# Fitting a nanobody to the ribonuclease P protein

How should a binder cover a surface where aromatic and aliphatic side chains lie among hydroxyls, positive charges and exposed backbone? Burying nonpolar groups is generally favorable, but polar groups stripped of water need new partners. This is the problem posed by the protein component of ribonuclease P from Bacillus velezensis.

Target: MKKRNRLKKNEDFQKVFKRGTSMANRQFVLYTLDQPKQEELRVGLSVSKKIGNAVVRNRVKRLIRQAVQEEKELLKPKDFIIIARKPAGDLSFEETKKSLQHLFRKTSLYKKSSSK

Starting nanobody: QVQLVESGGGLVQAGGSLRLSCAASGFGSIIIAMGWYRQAPGKQRELVAAILDGEEIYYADFVKGRFTISRGNAKNTVYLQMNSLSVEDTAVYYCATKAARRLLENAKEYWGQGTQVTVSS

Computed backbone of the complex, before any changes:
Amino acid sequence: MKKRNRLKKNEDFQKVFKRGTSMANRQFVLYTLDQPKQEELRVGLSVSKKIGNAVVRNRVKRLIRQAVQEEKELLKPKDFIIIARKPAGDLSFEETKKSLQHLFRKTSLYKKSSSK
Amino acid sequence: QVQLVESGGGLVQAGGSLRLSCAASGFGSIIIAMGWYRQAPGKQRELVAAILDGEEIYYADFVKGRFTISRGNAKNTVYLQMNSLSVEDTAVYYCATKAARRLLENAKEYWGQGTQVTVSS
């Protein structure tokens, strides 16, 4: 996931936290926020220390980033934060992607099918 | 039913320290984030610090390393350690949380009643 698709910590986290909408499933929390004239999505990650040590948490971050990268062109250009909850530590990549796809659908993050 | 109760405010001399605490109750819910805001008389309420469930922490620029947000052993408690206080830090400090009652429900914002912090020179 490229640097331009990563949410900046200070000012952008504050905006998403204050004005974003959010929803949780068993494994993740997803915050989303529209920004004016945004051309590309930006993603922040937060992984609970309850999931495990730094090795485990870094693995979870990599799986989330890979899943978002694979969905990047299908997702609306919004700012969002993905928070991994304790059960996310046990997921394979396929399970991680499926769980995130579930939230992306429920929060209407997928682009509409339009050629124009 | 959901309540946030702040404590630890009071009067302190410039250069001093205070520790604020916030206890949340009435949650059978998913807490997404907790944080602190402040409001001085005649000014807009401003974010001081926030902590997400994943331990990501944000501080406002005016904090400049003087304040530390942390979570207690109980997941529904958050603290703000305030060091090197100055007169400009005088305000009512509010605890805030984003939480949902159940899965797949949009989270809501909940606020405490506020605790006064007064810094005298």

All structures and outcomes here are model predictions, untested by experiment. Numbering is sequential along each chain, following no antibody scheme. Substitutions are always in the binder, and each variant is compared with its parent, the best design so far.

## 1. Leu103→Asn

Leu103, in CDR3, rests against target Ala24, Asn25 and Arg26. Does asparagine here damage binding?

Prediction: It does; binding suffers. No reliable pose emerges, so lost nonpolar packing is only a plausible cause. The parent stays.

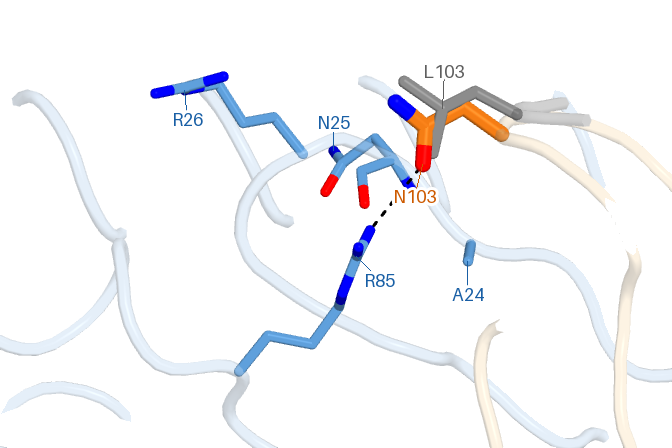
Leu103→Asn near target Ala24, Asn25 and Arg26, with the old side chain gray, the new orange and target residues blue. Dashes in these pictures mark polar contacts in a single prediction; some don't hold up in repeat predictions, and the text doesn't count them.

## 2. Lys98→Met

Lys98, in CDR3, hydrogen-bonds to the target backbone at Phe17 and Gly20 and lies against Phe17 and Tyr31. Does methionine reduce affinity?

Prediction: No, affinity seems steady. Methionine keeps only the Phe17 packing, suggesting that lysine's hydrogen bonds roughly repay the cost of desolvating its charge. Lys98 stays.

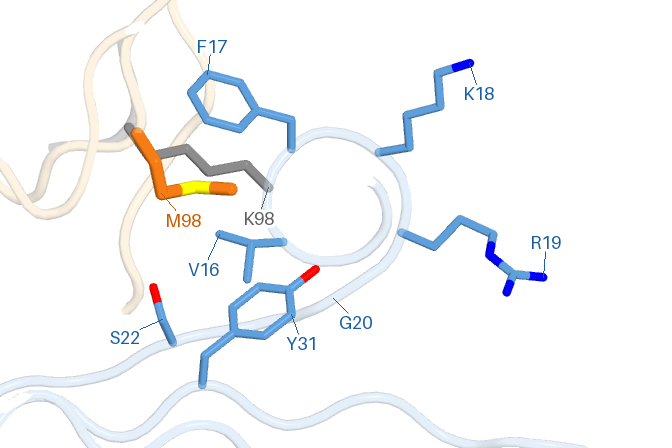
Lys98→Met beside target Phe17, Gly20 and Tyr31.

## 3. Tyr58→Gln/Leu103→Ile

Tyr58, in CDR2, grazes target Lys9, while Leu103 covers target Ala24 through Arg26. Is binding worse or better with this pair?

Prediction: Neither; about unchanged. Gln58 reaches target Phe13, and Ile103 retains only Asn25. A gain may offset a loss, or both may be neutral. Neither is kept.

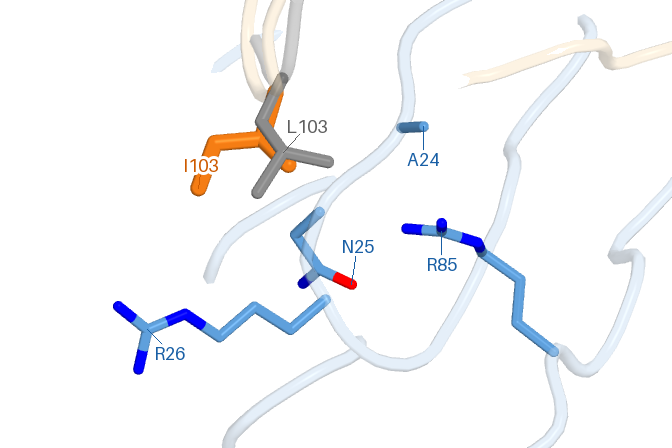
Leu103→Ile beside target Ala24, Asn25 and Arg26.

## 4. Glu56→Leu

Glu56, in CDR2, only skims target Lys9, Leu45 and Ser46. Is the leucine version a better binder than the parent?

Prediction: Yes, it is the better binder. Leu56 meets target Phe13 and Ile81, probably burying nonpolar surface that suits a carboxylate poorly. Other contacts shift, with binder Leu52 gaining target Tyr31. This becomes the parent.

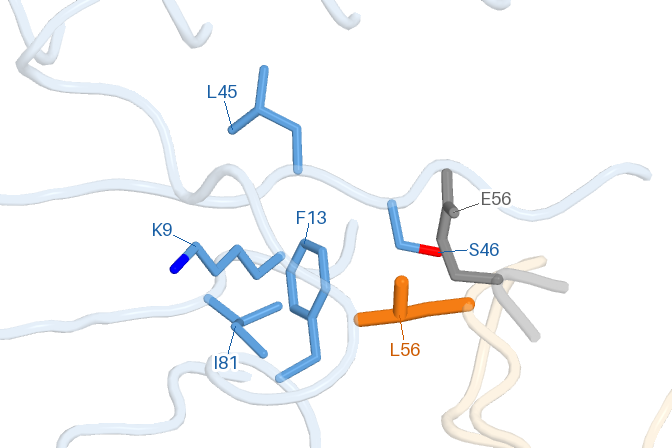
Glu56→Leu near target Phe13, Ser46 and Ile81.

## 5. Leu56→Asp

Leu56 now sits against target Phe13 and Ile81. Does the aspartate variant bind more tightly?

Prediction: No; binding is weaker. Asp56 hydrogen-bonds to target Ser46 but leaves both hydrophobic partners. Both acids rank below leucine, which suggests that nonpolar burial matters more here than a hydrogen bond. Leu56 stays.

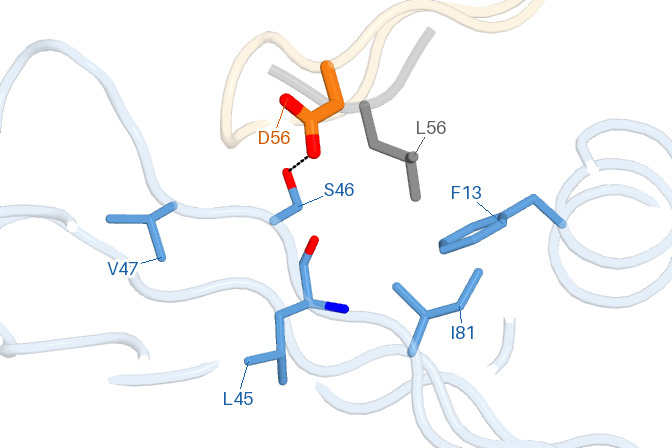
Leu56→Asp near target Phe13, Ser46 and Ile81.

## 6. Leu104→Gln

Leu104, in CDR3, forms a backbone-to-backbone hydrogen bond with target Ala24 and touches Asn25 and His102. Does glutamine damage binding?

Prediction: It doesn't; binding is stable. Gln104 loses Asn25 but retains His102 and the backbone bond, which may be what counts most. The parent is retained.

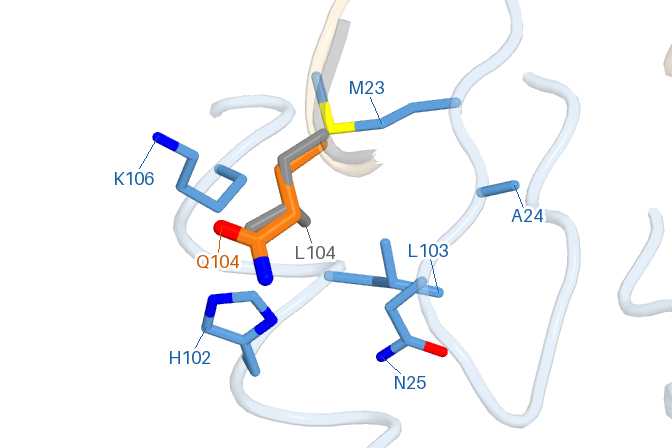
Leu104→Gln beside target Ala24, Asn25 and His102.

## 7. Leu104→Trp

The same leucine, bonded to target Ala24 and lying against Asn25 and His102, gives way to a large indole. Does this reduce affinity?

Prediction: Yes, affinity seems to decrease. Trp104 keeps those contacts and adds target Lys106, so contacts do not explain the result; its bulk may strain the loop. Leu104 stays.

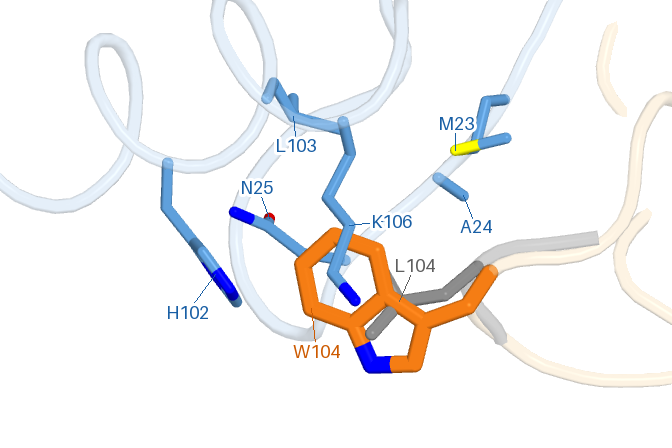
Leu104→Trp beside target Asn25, His102 and Lys106.

## 8. Ala33→Gly/Asn106→Phe

Ala33, in CDR1, touches target Phe17, while Asn106, in CDR3, hardly reaches target Ser22 and Met23. Is binding worse or better with both replaced?

Prediction: Better. Phe106 lies across target Thr21, Met23 and Thr107, while Gly33 only brushes Phe17 and Tyr31. The ring may add buried surface and glycine may ease the fit, but their effects cannot be separated. Both carry forward.

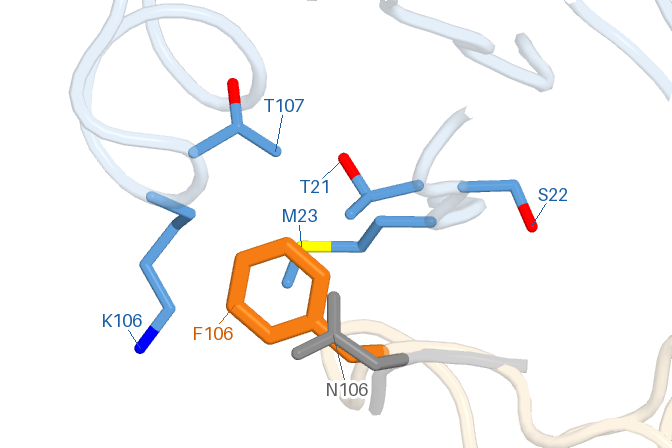
Asn106→Phe near target Thr21, Met23 and Thr107.

## 9. Glu55→Val/Glu105→Tyr

Glu55, in CDR2, leans on target Lys49, and Glu105, in CDR3, grazes target Ser22 and Met23. Is this version a better binder than the parent?

Prediction: Yes, it binds better. Val55 fits against target Ser46, Val47, Ser48 and Ile83, while Tyr105 remains peripheral. Valine's compact nonpolar packing seems the likelier cause, though this variant does not isolate it. Both are kept.

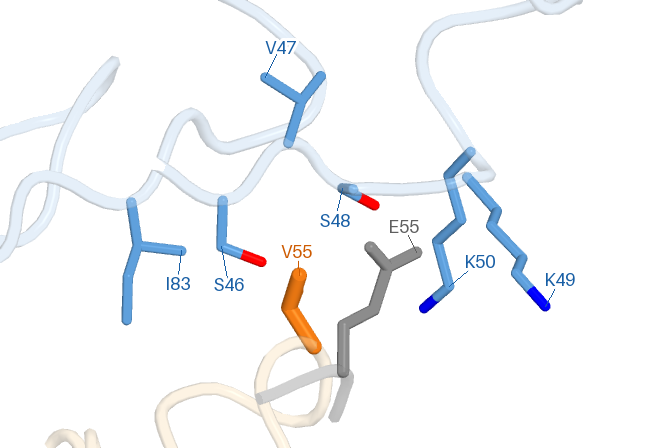
Glu55→Val near target Ser46, Val47, Ser48 and Ile83.

## 10. Asp53→Trp/Ala107→His

Asp53, in CDR2, touches target Val29 and forms a salt bridge with Arg85. Ala107, in CDR3, sits against target Ser22, their backbones hydrogen-bonded. Does this variant bind more tightly?

Prediction: No; binding is far weaker. There is no dependable pose to inspect. Losing the salt bridge or crowding the backbone pairing could be responsible. The parent stands.

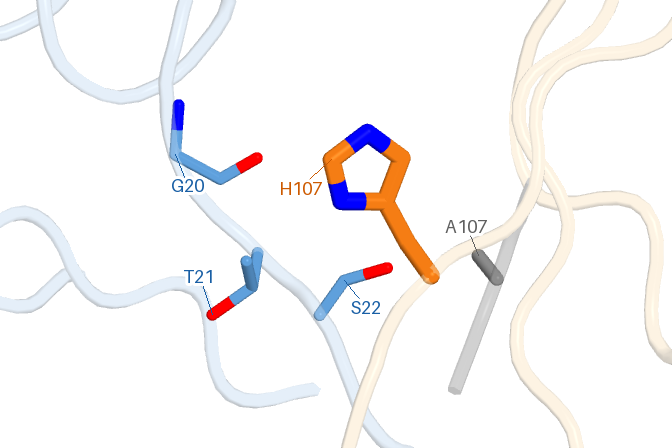
Ala107→His beside target Gly20, Thr21 and Ser22.

## 11. Tyr58→Leu

In the current parent, Tyr58 contacts target Asn10 and hydrogen-bonds to Gln14. Does leucine damage binding?

Prediction: It doesn't; binding improves. Leu58 settles against target Phe13 and Gln14, binder Tyr59 gains a backbone hydrogen bond to Gln14, and Leu56 reaches target Ile83. The smaller hydrophobe probably lets CDR2 seat more closely. Leu58 carries forward.

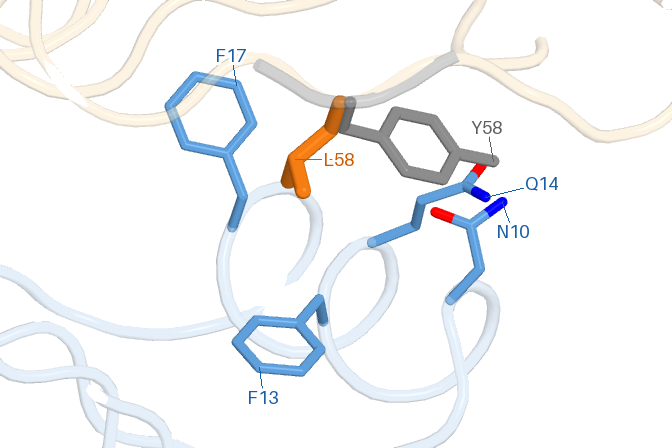
Tyr58→Leu near target Asn10, Phe13 and Gln14.

## 12. Leu56→Met/Leu104→Gly

Leu56 contacts target Phe13, Ser46 and Ile83. Leu104 pairs with target Ala24 and touches Asn25, His102 and Lys106. Do these substitutions reduce affinity?

Prediction: No, affinity seems steady. Met56 keeps leucine's partners and adds Ile81. Gly104 loses the packing but hydrogen-bonds through its backbone to target Ala24 and Lys106. That side chain may be dispensable, unless methionine compensates. Neither is adopted.

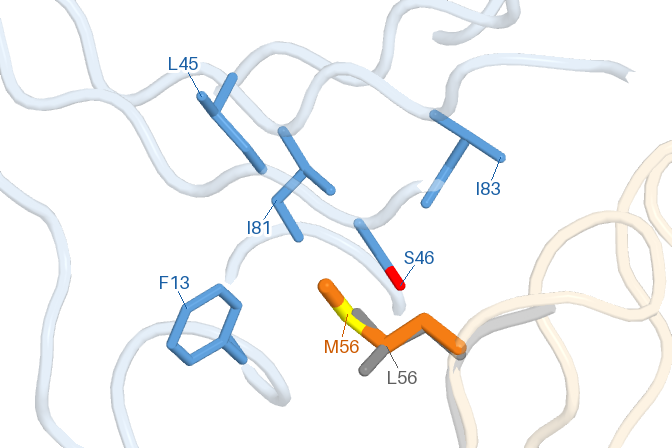
Leu56→Met near target Phe13, Ile81 and Ile83.

## 13. Ile32→Gln/Leu56→Asn

Ile32, in CDR1, touches target Ser22, Met23 and Val29, with a backbone hydrogen bond to Tyr31. Leu56 covers target Phe13, Ser46 and Ile83. Is binding worse or better with two amides?

Prediction: Much worse. Gln32 gains hydrogen bonds to target Ser22 and Met23 but leaves Val29, and Asn56 retains only Ser46. Lost hydrophobic burial at either position probably outweighs the new bonds. The parent stays.

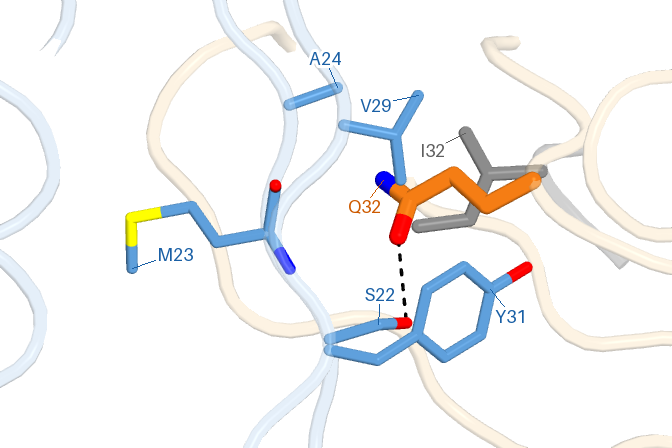
Ile32→Gln near target Ser22, Met23, Val29 and Tyr31.

## 14. Gly33→His/Val55→Asn

Gly33 scarcely meets target Phe17 and Tyr31, while Val55 contacts target Ser46 through Ser48 and Ile83. Is this version a better binder than the parent?

Prediction: No, it is a far poorer one. His33 engages both aromatic residues and hydrogen-bonds to Tyr31, but neighboring Ile32 loses contacts, and Asn55 merely skims target Lys49. Histidine may displace CDR1 while asparagine forfeits valine's packing. Neither is kept.

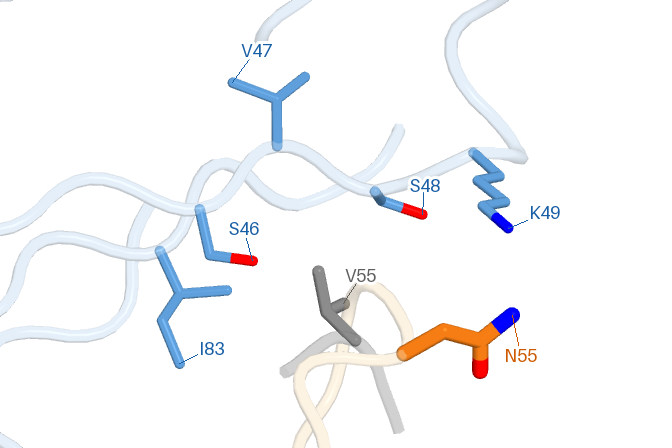
Val55→Asn near target Ser46, Lys49 and Ile83.

## 15. Leu52→Tyr

Leu52, in CDR2, sits among target Phe17, Tyr31, Ile81 and Ile83. Does the tyrosine variant bind more tightly?

Prediction: No; binding is much weaker. Tyr52 loses both isoleucines, and binder Leu47 and Ala50 lose target Phe17. The longer, hydroxyl-tipped ring apparently fits poorly and unseats its neighbors. Leu52 stays.

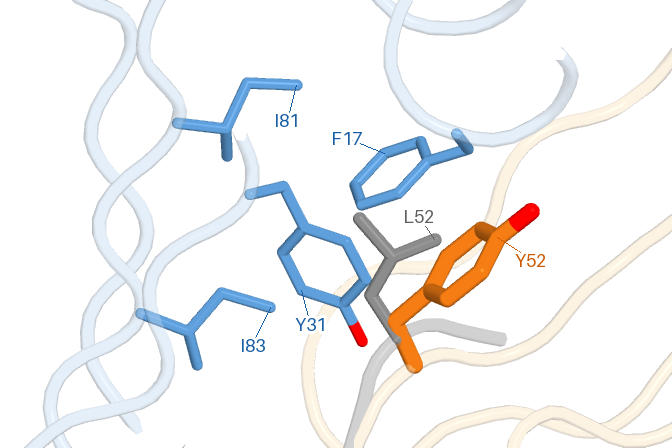
Leu52→Tyr among target Phe17, Tyr31, Ile81 and Ile83.

## 16. Leu56→Phe/Lys98→Met

Leu56 rests on target Phe13, Ser46 and Ile83, while Lys98 touches target Phe17 and hydrogen-bonds to its backbone. Does this pair damage binding?

Prediction: It does; binding suffers greatly. No trustworthy pose results. Lys98→Met alone is neutral in an earlier parent, so suspicion falls on the rigid ring at 56, though a combined effect is possible. Both are dropped.

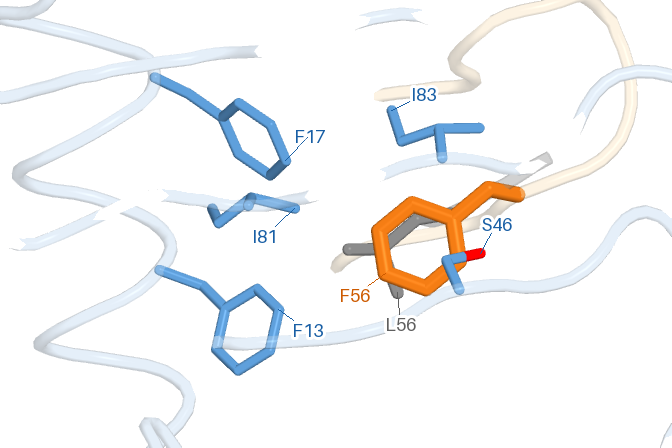
Leu56→Phe near target Phe13, Ser46 and Ile83.

## 17. Tyr105→Glu/Phe106→Pro

Tyr105 brushes target Ser22 and Met23, while Phe106 covers target Thr21, Met23 and Thr107. Do these substitutions reduce affinity?

Prediction: No, affinity seems steady. Glu105 is equally peripheral, and Pro106 retains only Met23. An aromatic ring thus appears unnecessary at either position; nonpolar contact with Met23 may suffice. The parent stands.

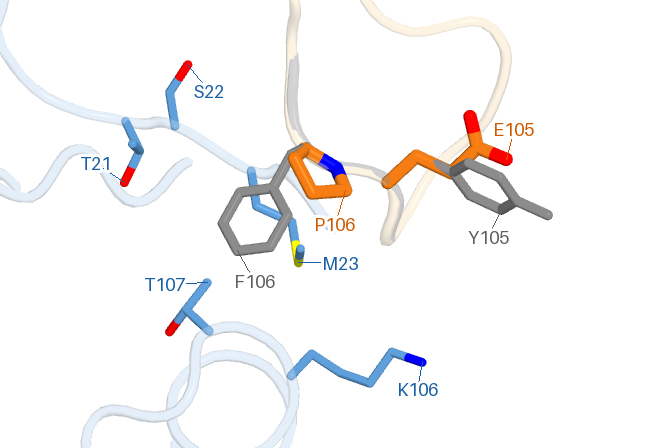
Tyr105→Glu/Phe106→Pro near target Thr21, Ser22, Met23 and Thr107.

## What this target wants

The best design carries Ala33→Gly/Glu55→Val/Glu56→Leu/Tyr58→Leu/Glu105→Tyr/Asn106→Phe and is predicted to bind far better than the start.

Final nanobody: QVQLVESGGGLVQAGGSLRLSCAASGFGSIIIGMGWYRQAPGKQRELVAAILDGVLILYADFVKGRFTISRGNAKNTVYLQMNSLSVEDTAVYYCATKAARRLLYFAKEYWGQGTQVTVSS

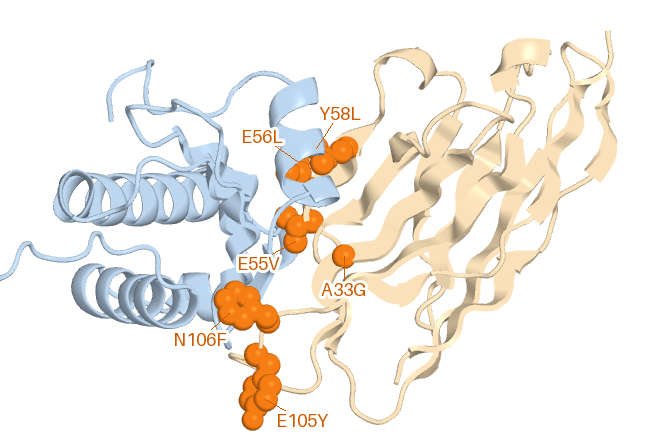
The final complex, with the target pale blue, the binder pale orange and side chains that differ from the start as orange spheres.

The predictions favor an aliphatic CDR2, with Leu52, Val55, Leu58 and leucine or perhaps methionine at 56 covering target Phe13, Phe17, Tyr31, Ile81 and Ile83. Around this core, the preferred design keeps hydrophobic side chains at binder positions 32, 103 and 106, a tiny residue at 33, and Asp53 opposite target Arg85. Binder residues 104 and 107 pair through their backbones with target Ala24 and Ser22, while the side chains at 98, 104 and 105 tolerate some change.

The predictions disfavor acids at 56, asparagine at 103, tyrosine at 52 and tryptophan at 104. Paired substitutions also caution, less conclusively, against amides at 32, 55 and 56 and bulky rings at 33, 53, 56 and 107. On this surface, well-fitted nonpolar packing is expected to help more than added bulk or extra hydrogen bonds.